Nanobody design against an HTH lysR-type domain-containing protein

The target is an HTH lysR-type domain-containing protein from Saccharospirillaceae.

Target sequence: MIDLNLYRVFDAVYRERNLTLAGRRLGVSQPAVSNALGRLRSHYNDPLFIRRGREMRPTALAERIVPTVQQALMMLGETLEPGR

Starting nanobody, numbered sequentially along the chain: QVQLQESGGGLVQAGGSLRLTCALSERSVIIIAMGWFRQPPGKEREFVASLLWSDGRTHYTDSVKGRFTISRDNAENTLYLQMNSLKTEDTAVYYCAAVVARSPSSTILKLYWGQGTQVTVSS

In silico complex, binder last:
């Protein structure tokens, strides 16, 4: 079974621009989000998100892959705005 | 190389039906899901329907529920979209899409697109 948590983490950080808020959206701790983001960074060899003041700003690469991540998540039955 | 080939588009009167077919040519990938998006004239590409390959679960956008049925041929890596009760609003280029992985444990998925097939619904 494919582990899709990393794409869900990417999307959550992109939407929230904040690791703590991304964790709240996903129902996990901020350290868990930070760990998952570290794995994404290693794969893409890119920071993907850079802290600017109080927010995490997406890099150019992160902006380019967002549509692919979100379209894939939609095909897998994920909503763009998770219900809570 | 993953390639998707759509067919079955065409011109049909409102209330009519069409069946779209999408064949995936590559055998060495793990298909996670296949589905359909569409791009209406002057609008952005939008999700229509998908089917998860492992268990056959389907997902539909609200505007097509009850009218469109997505299905597959288990033996042929082929996806179908049966479109009934077509409306002029369904006019679009329909794109097949596939989400694939290289291994069951892959954390990175790839999304591939077909070239599109035109569906035109006239009043």
């Amino acid at each position: 079974m494919i582990d899709l948590n990393l794409y869900r983490v990417f999307d959550a950080v992109y939407r929230e621009r904040n690791l703590t808020l991304a964790g709240r959206r996903l129902g996990v701790s901020q350290p868990a989000v930070s760990n998952a983001l570290g794995r994404l960074r290693s794969h893409y060899n890119d920071p993907l998100f850079i802290r600017r003041g109080r927010e995490m700003r997406p890099t150019a690469l992160a902006e380019r892959i967002v549509p692919t991540v979100q379209q894939a998540l939609m095909m897998l039955g994920e909503t763009l705005e998770p219900g809570r | 190389q993953v390639q998707l080939q759509e067919s079955g588009g065409g011109l049909v009167q409102a209330g009519g039906s069409l069946r779209l077919t999408c064949a995936l040519s590559e055998r060495s990938v793990i298909i996670i899901a296949m589905g359909w998006f569409r791009q209406p004239p002057g609008k952005e590409r939008e999700f229509v329907a998908s089917l998860l390959w492992s268990d056959g679960r389907t997902h539909y956008t609200d505007s097509v529920k009850g009218r469109f049925t997505i299905s597959r041929d288990n033996a042929e890596n082929t996806l179908y979209l049966q479109m009934n009760s077509l409306k002029t609003e369904d006019t679009a280029v329909y794109y097949c899409a596939a989400v694939v992985a290289r291994s069951p444990s892959s954390t990175i998925l790839k999304l591939y697109w077909g070239q599109g097939t035109q569906v035109t619904v006239s009043s």

The structures and outcomes described here come from a model and are likely, but have not been checked by experiment.

The first candidate makes the edit S106→D in the binder's CDR3, and predicted binding is essentially unchanged. The serine only grazes the target's I2, and the aspartate finds no lasting partner, so little is lost or gained. The starting nanobody remains the working design.

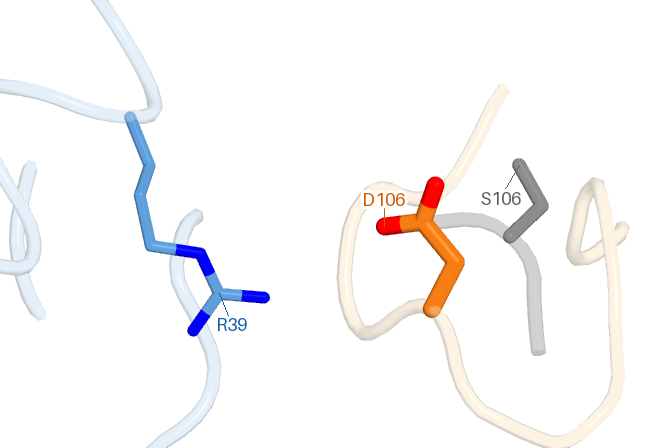
S106→D near the target's R39, with the old side chain in gray, the new one in orange and target residues in blue. Throughout, dashed lines are the polar contacts of just the one model drawn; the text goes by what most predictions agree on, which may be fewer bonds.

L52→V, in CDR2, ranks about level with the working design. Valine is shorter than leucine but still reaches the target's L76, which suggests that either hydrophobic side chain serves here. Elsewhere, the binder's A33 gains contact with target M75 while its I32 leaves target I2. The edit is not kept.

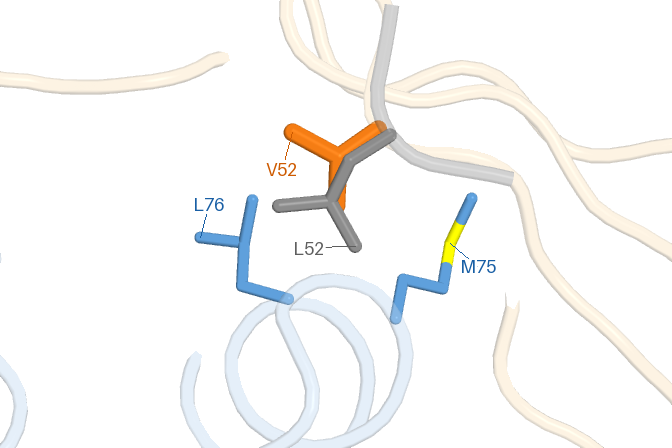
L52→V with the target's M75 and L76.

P104→D + S106→D + I108→E, all in CDR3, gives a large predicted gain. D106 now forms a salt bridge with the target's R39 and a backbone-to-backbone hydrogen bond with its D3. D104 gives up the proline's faint contact with target M1 and I2, and E108 keeps the isoleucine's contact with target H43 but leaves Y7 and Y44. The binder's T107 adds hydrogen bonds to target Y7 and H43.

Since S106→D alone made no salt bridge, one or both of the other edits probably let the loop settle where the aspartate can reach R39. The gain belongs to the set, which is carried forward as the working design.

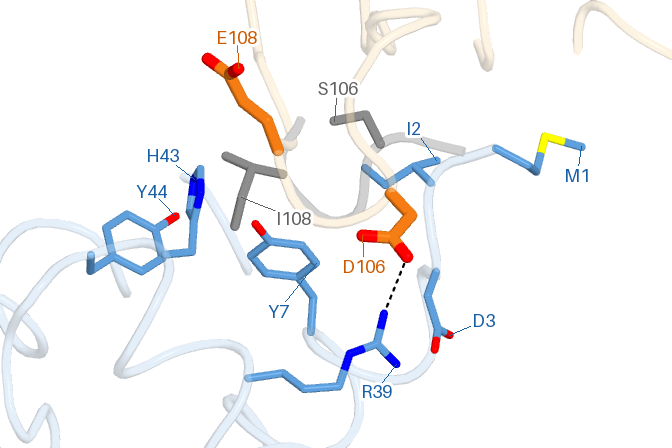
I108→E and S106→D with the target's M1, I2, D3, Y7, R39, H43 and Y44.

With S105→D, predicted affinity decreases. Both side chains only brush the target's M1 and I2, so the contacts do not explain the loss. Another negative charge between the binder's D104 and D106 may be unfavorable. The serine stays.

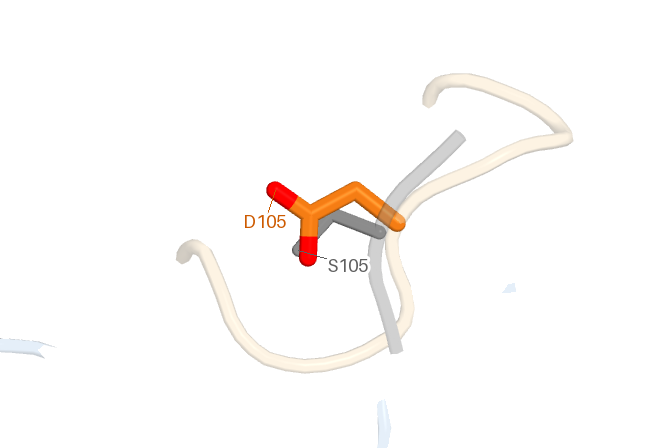
S105→D, with no target residue close enough to be drawn.

The candidate G35→M + S50→L + T107→S ranks far lower, and the model cannot place it on the target with confidence. In the working design, G35 in CDR1 and S50 in CDR2 lie by the target's M75, with S50 hydrogen-bonded to its backbone. Larger residues could crowd that methionine, and leucine has no hydroxyl for the bond. Serine at 107 lacks the methyl group of a threonine that rests against target L6 and H43. Any of these could contribute, and none is kept.

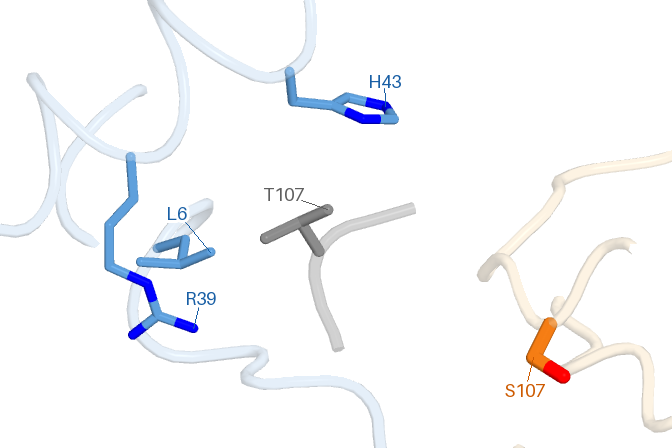
T107→S, laid onto the working design's pose, with the target's L6, R39 and H43.

S50→R + V99→A + L111→A is far inferior by the score, again without a reliable binding arrangement. Arginine puts a long, charged side chain beside the target's M75. The alanines trim hydrophobic side chains in CDR3, where V99 covers target A72 and M75 and L111 meets target T68. Crowding and lost packing are both plausible but cannot be separated, and the set is dropped.

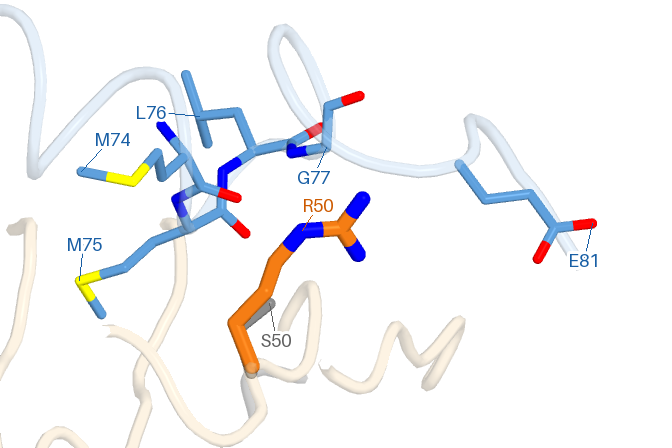
S50→R, laid onto the working design's pose, with the target's M74, M75, L76, G77 and E81.

D106→L sharply reduces predicted binding. Leucine touches the target's M1, but the salt bridge to R39 and the backbone hydrogen bond with D3 disappear, and the binder's T107 no longer rests against target H43. This single edit shows that the aspartate matters in the current loop, probably as an anchor that a hydrophobic contact cannot replace. D106 is retained.

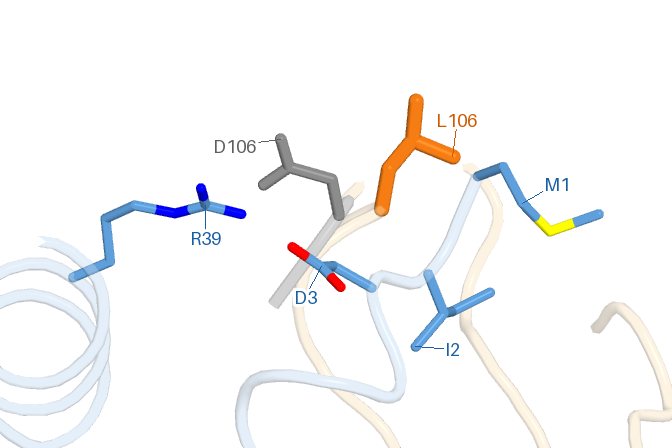
D106→L with the target's M1, I2, D3 and R39.

A97→K, at the base of CDR3, brings a large predicted loss. Lysine keeps the alanine's contact with the target's M75 and adds a hydrogen bond to Q71, but the binder shifts. Its A33 and F47 come away from M75 and its F37 from Q71, while its I32 moves against target I2 and L4. The long side chain appears to disturb more packing than its new bond is worth, so the alanine stays.

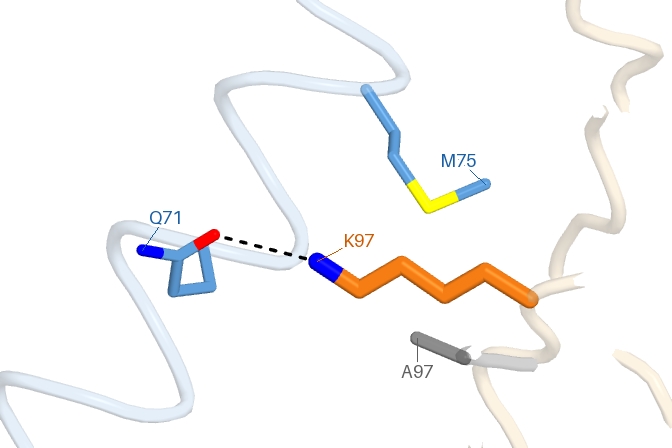
A97→K with the target's Q71 and M75.

Predicted affinity decreases steeply with L109→H in CDR3. Leucine sits against the target's I2 and Y7, whereas histidine meets L4 in a shifted pose. The binder's A33 and F47 lose target M75, and its A101 loses target I2. A polar ring seems a poor match for this hydrophobic patch, and the edit is discarded.

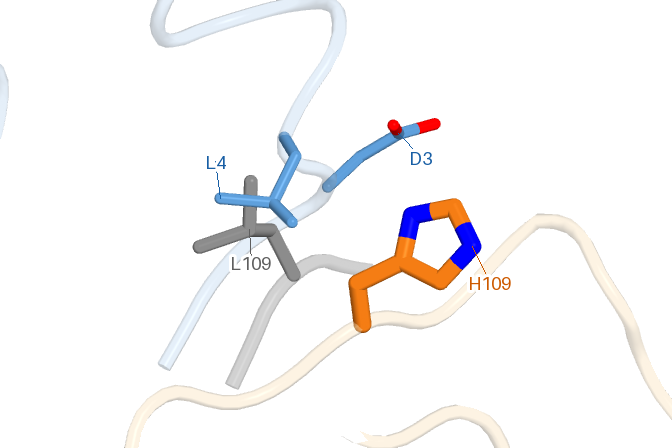
L109→H, with the old binder laid onto the new pose, beside the target's D3 and L4.

S105→G ranks far below the working design. The serine's own contact with the target's M1 and I2 is marginal, but with glycine its neighbors suffer: D106 loses its backbone hydrogen bond with target D3, and T107 lets go of target H43. Glycine's flexibility may loosen the loop that positions them. S105 is retained.

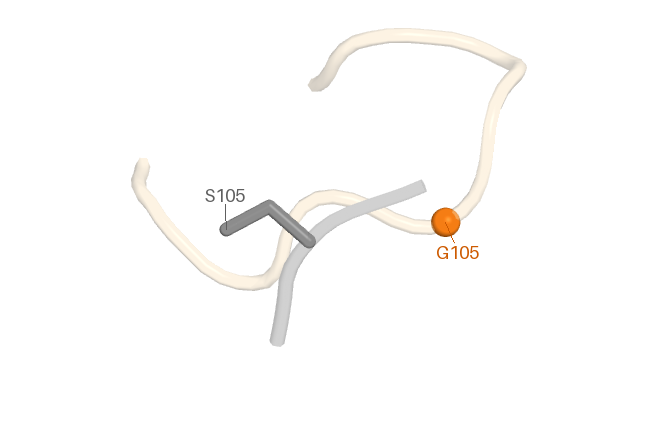
S105→G, with the old binder laid onto the new pose and no target residue close enough to be drawn.

For L111→F, predicted binding is reduced. Leucine contacts the target's T68, and phenylalanine extends this to Q71, A72 and M75. The wider contact does not account for the result, though the ring may fit awkwardly against a helix that other binder residues already cover. Leucine stays.

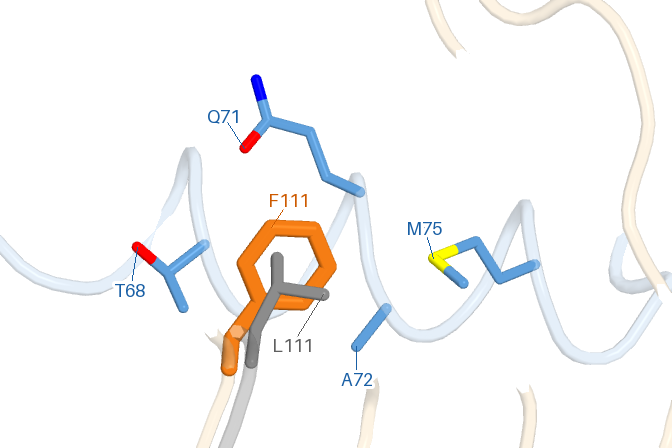
L111→F with the target's T68, Q71, A72 and M75.

The combination S105→T + D106→S + E108→R is much inferior by the score. Neither T105 nor S106 holds a stable contact, so the links to the target's R39 and D3 are gone. R108 lies against target M1 instead of H43, and the binder's T107 loses target L6 and Y7. Trading two acidic residues for a neutral and a basic one probably suits the region around R39 poorly, although no edit is isolated. The working design stands.

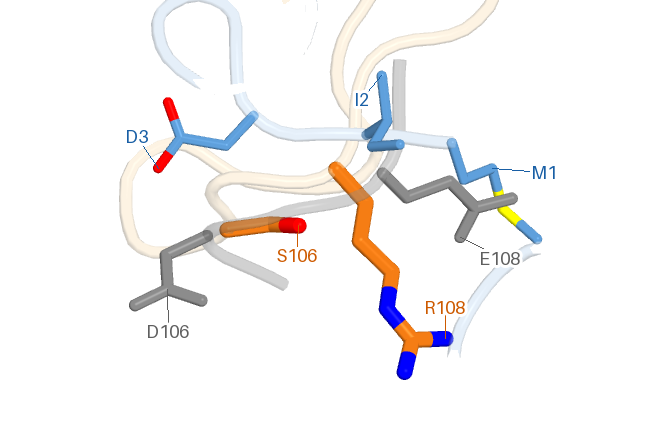
E108→R and D106→S, with the old binder laid onto the new pose, beside the target's M1, I2 and D3.

H59→D + S105→V + E108→H produces a large predicted loss and leaves the binder's placement uncertain. H59, in CDR2, had rested on the target's G77, and an aspartate there could be repelled by the nearby target E78 and E81. The other edits alter the loop that meets target M1, I2 and H43. The cause cannot be assigned, and all three are dropped.

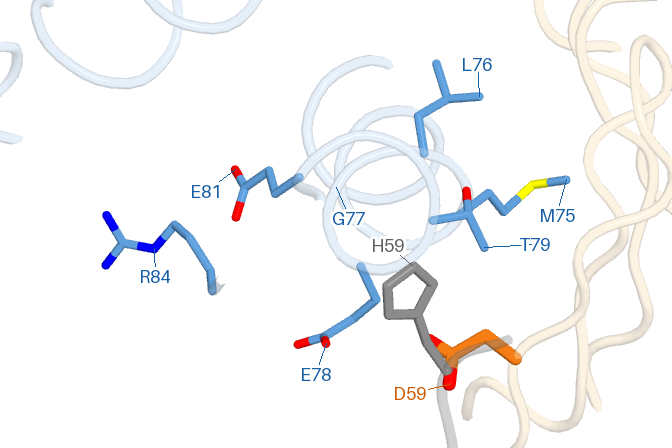
H59→D with the target's M75, L76, G77, E78, T79, E81 and R84.

S50→T lowers predicted affinity substantially. Threonine preserves both the contact with the target's M75 and the hydrogen bond to its backbone, yet the binder's A33 and F47 lose touch with that methionine. Even one extra methyl group seems too much here, consistent with the losses in the candidates carrying leucine or arginine at 50. Serine is kept.

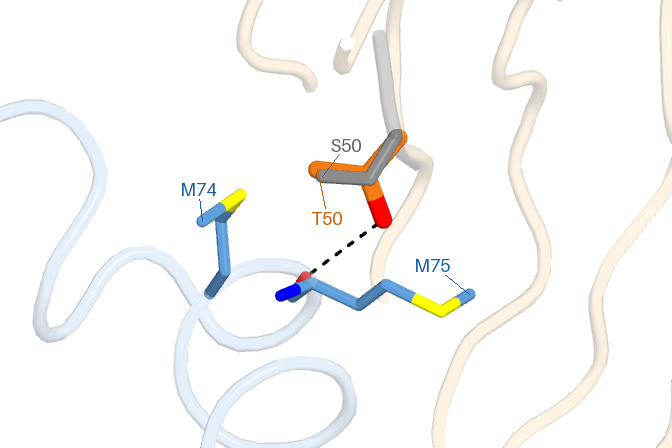
S50→T with the target's M74 and M75.

The candidate T58→N + E108→W + L111→Y ranks much lower. Position 58, in CDR2, has no persistent target contact with either residue. W108 spreads over the target's L6, Y7, L40 and H43 and hydrogen-bonds to H43, while Y111 adds target A72 to T68. However, the binder's D106 loses target R39 and D3, and its T107 loses target L6. The bulky rings may displace these anchors, and the set is not adopted.

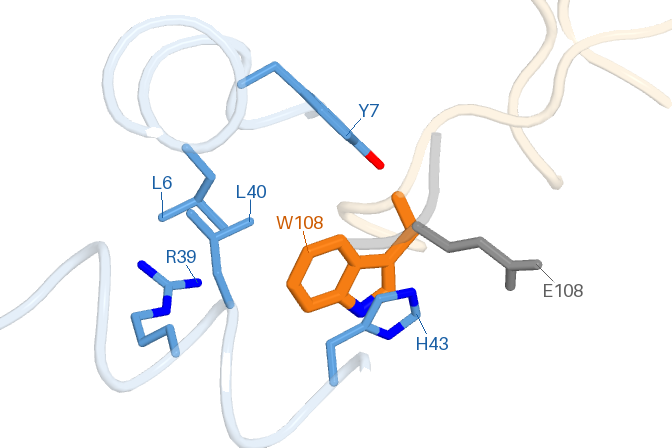
E108→W with the target's L6, Y7, R39, L40 and H43.

With K110→L in CDR3, predicted binding is improved. Neither residue makes lasting contact with the target, so the effect appears indirect. The backbone of the binder's S105 now hydrogen-bonds to the backbone of target M1 and I2, and I30 in CDR1 reaches target M1. Leucine may favor a loop shape that fits the target's N-terminus more closely. This becomes the working design.

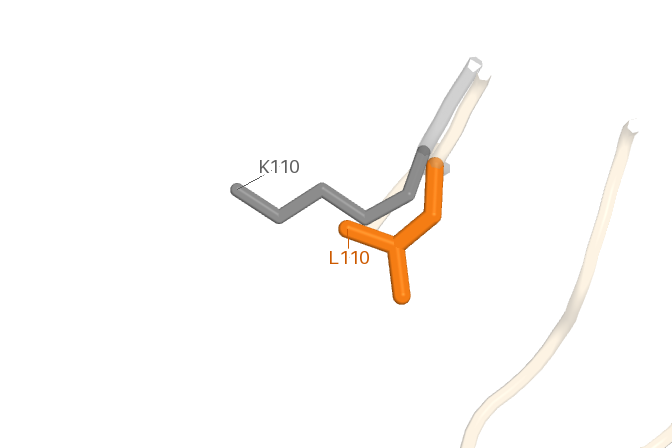
K110→L, with no target residue close enough to be drawn.

The best design overall carries P104→D + S106→D + I108→E + K110→L. It ranks far higher than the starting nanobody, and its interface is predicted with confidence.

Final sequence: QVQLQESGGGLVQAGGSLRLTCALSERSVIIIAMGWFRQPPGKEREFVASLLWSDGRTHYTDSVKGRFTISRDNAENTLYLQMNSLKTEDTAVYYCAAVVARSDSDTELLLYWGQGTQVTVSS

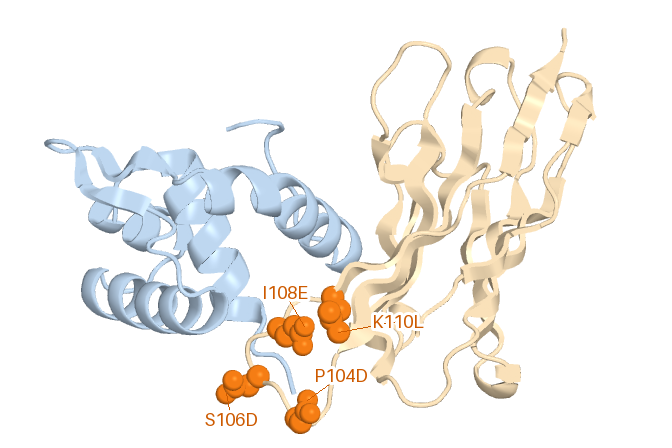
The final complex, with the target in pale blue, the binder in pale orange and side chains that differ from the start as orange spheres.

The predictions favor a binder that closely surrounds the target's M75, using A33, F37, F47, S50, A97 and V99. They favor small side chains at 50 and 97, with serine's hydroxyl bonding to the M75 backbone. Along the same target helix, the binder's L111 meets T68, its W113 meets Q71, and either leucine or valine at 52 covers L76.

At the target's N-terminus and around its R39 and H43, the predictions favor a CDR3 held by polar bonds: serine at 105, aspartate at 106 for the salt bridge, and threonine at 107 for target Y7 and H43. This arrangement appears with D104 and E108 present and is helped by leucine at 110. Position 109 does best as a hydrophobic leucine, which in the final design touches target I2, Y7, T68, V69 and A72.

The predictions disfavor extra bulk near target M75, histidine at binder position 109, glycine or aspartate at 105, and removal of the aspartate at 106. Larger side chains that add contacts of their own tend to rank lower here, often with a loss of the contacts their neighbors make.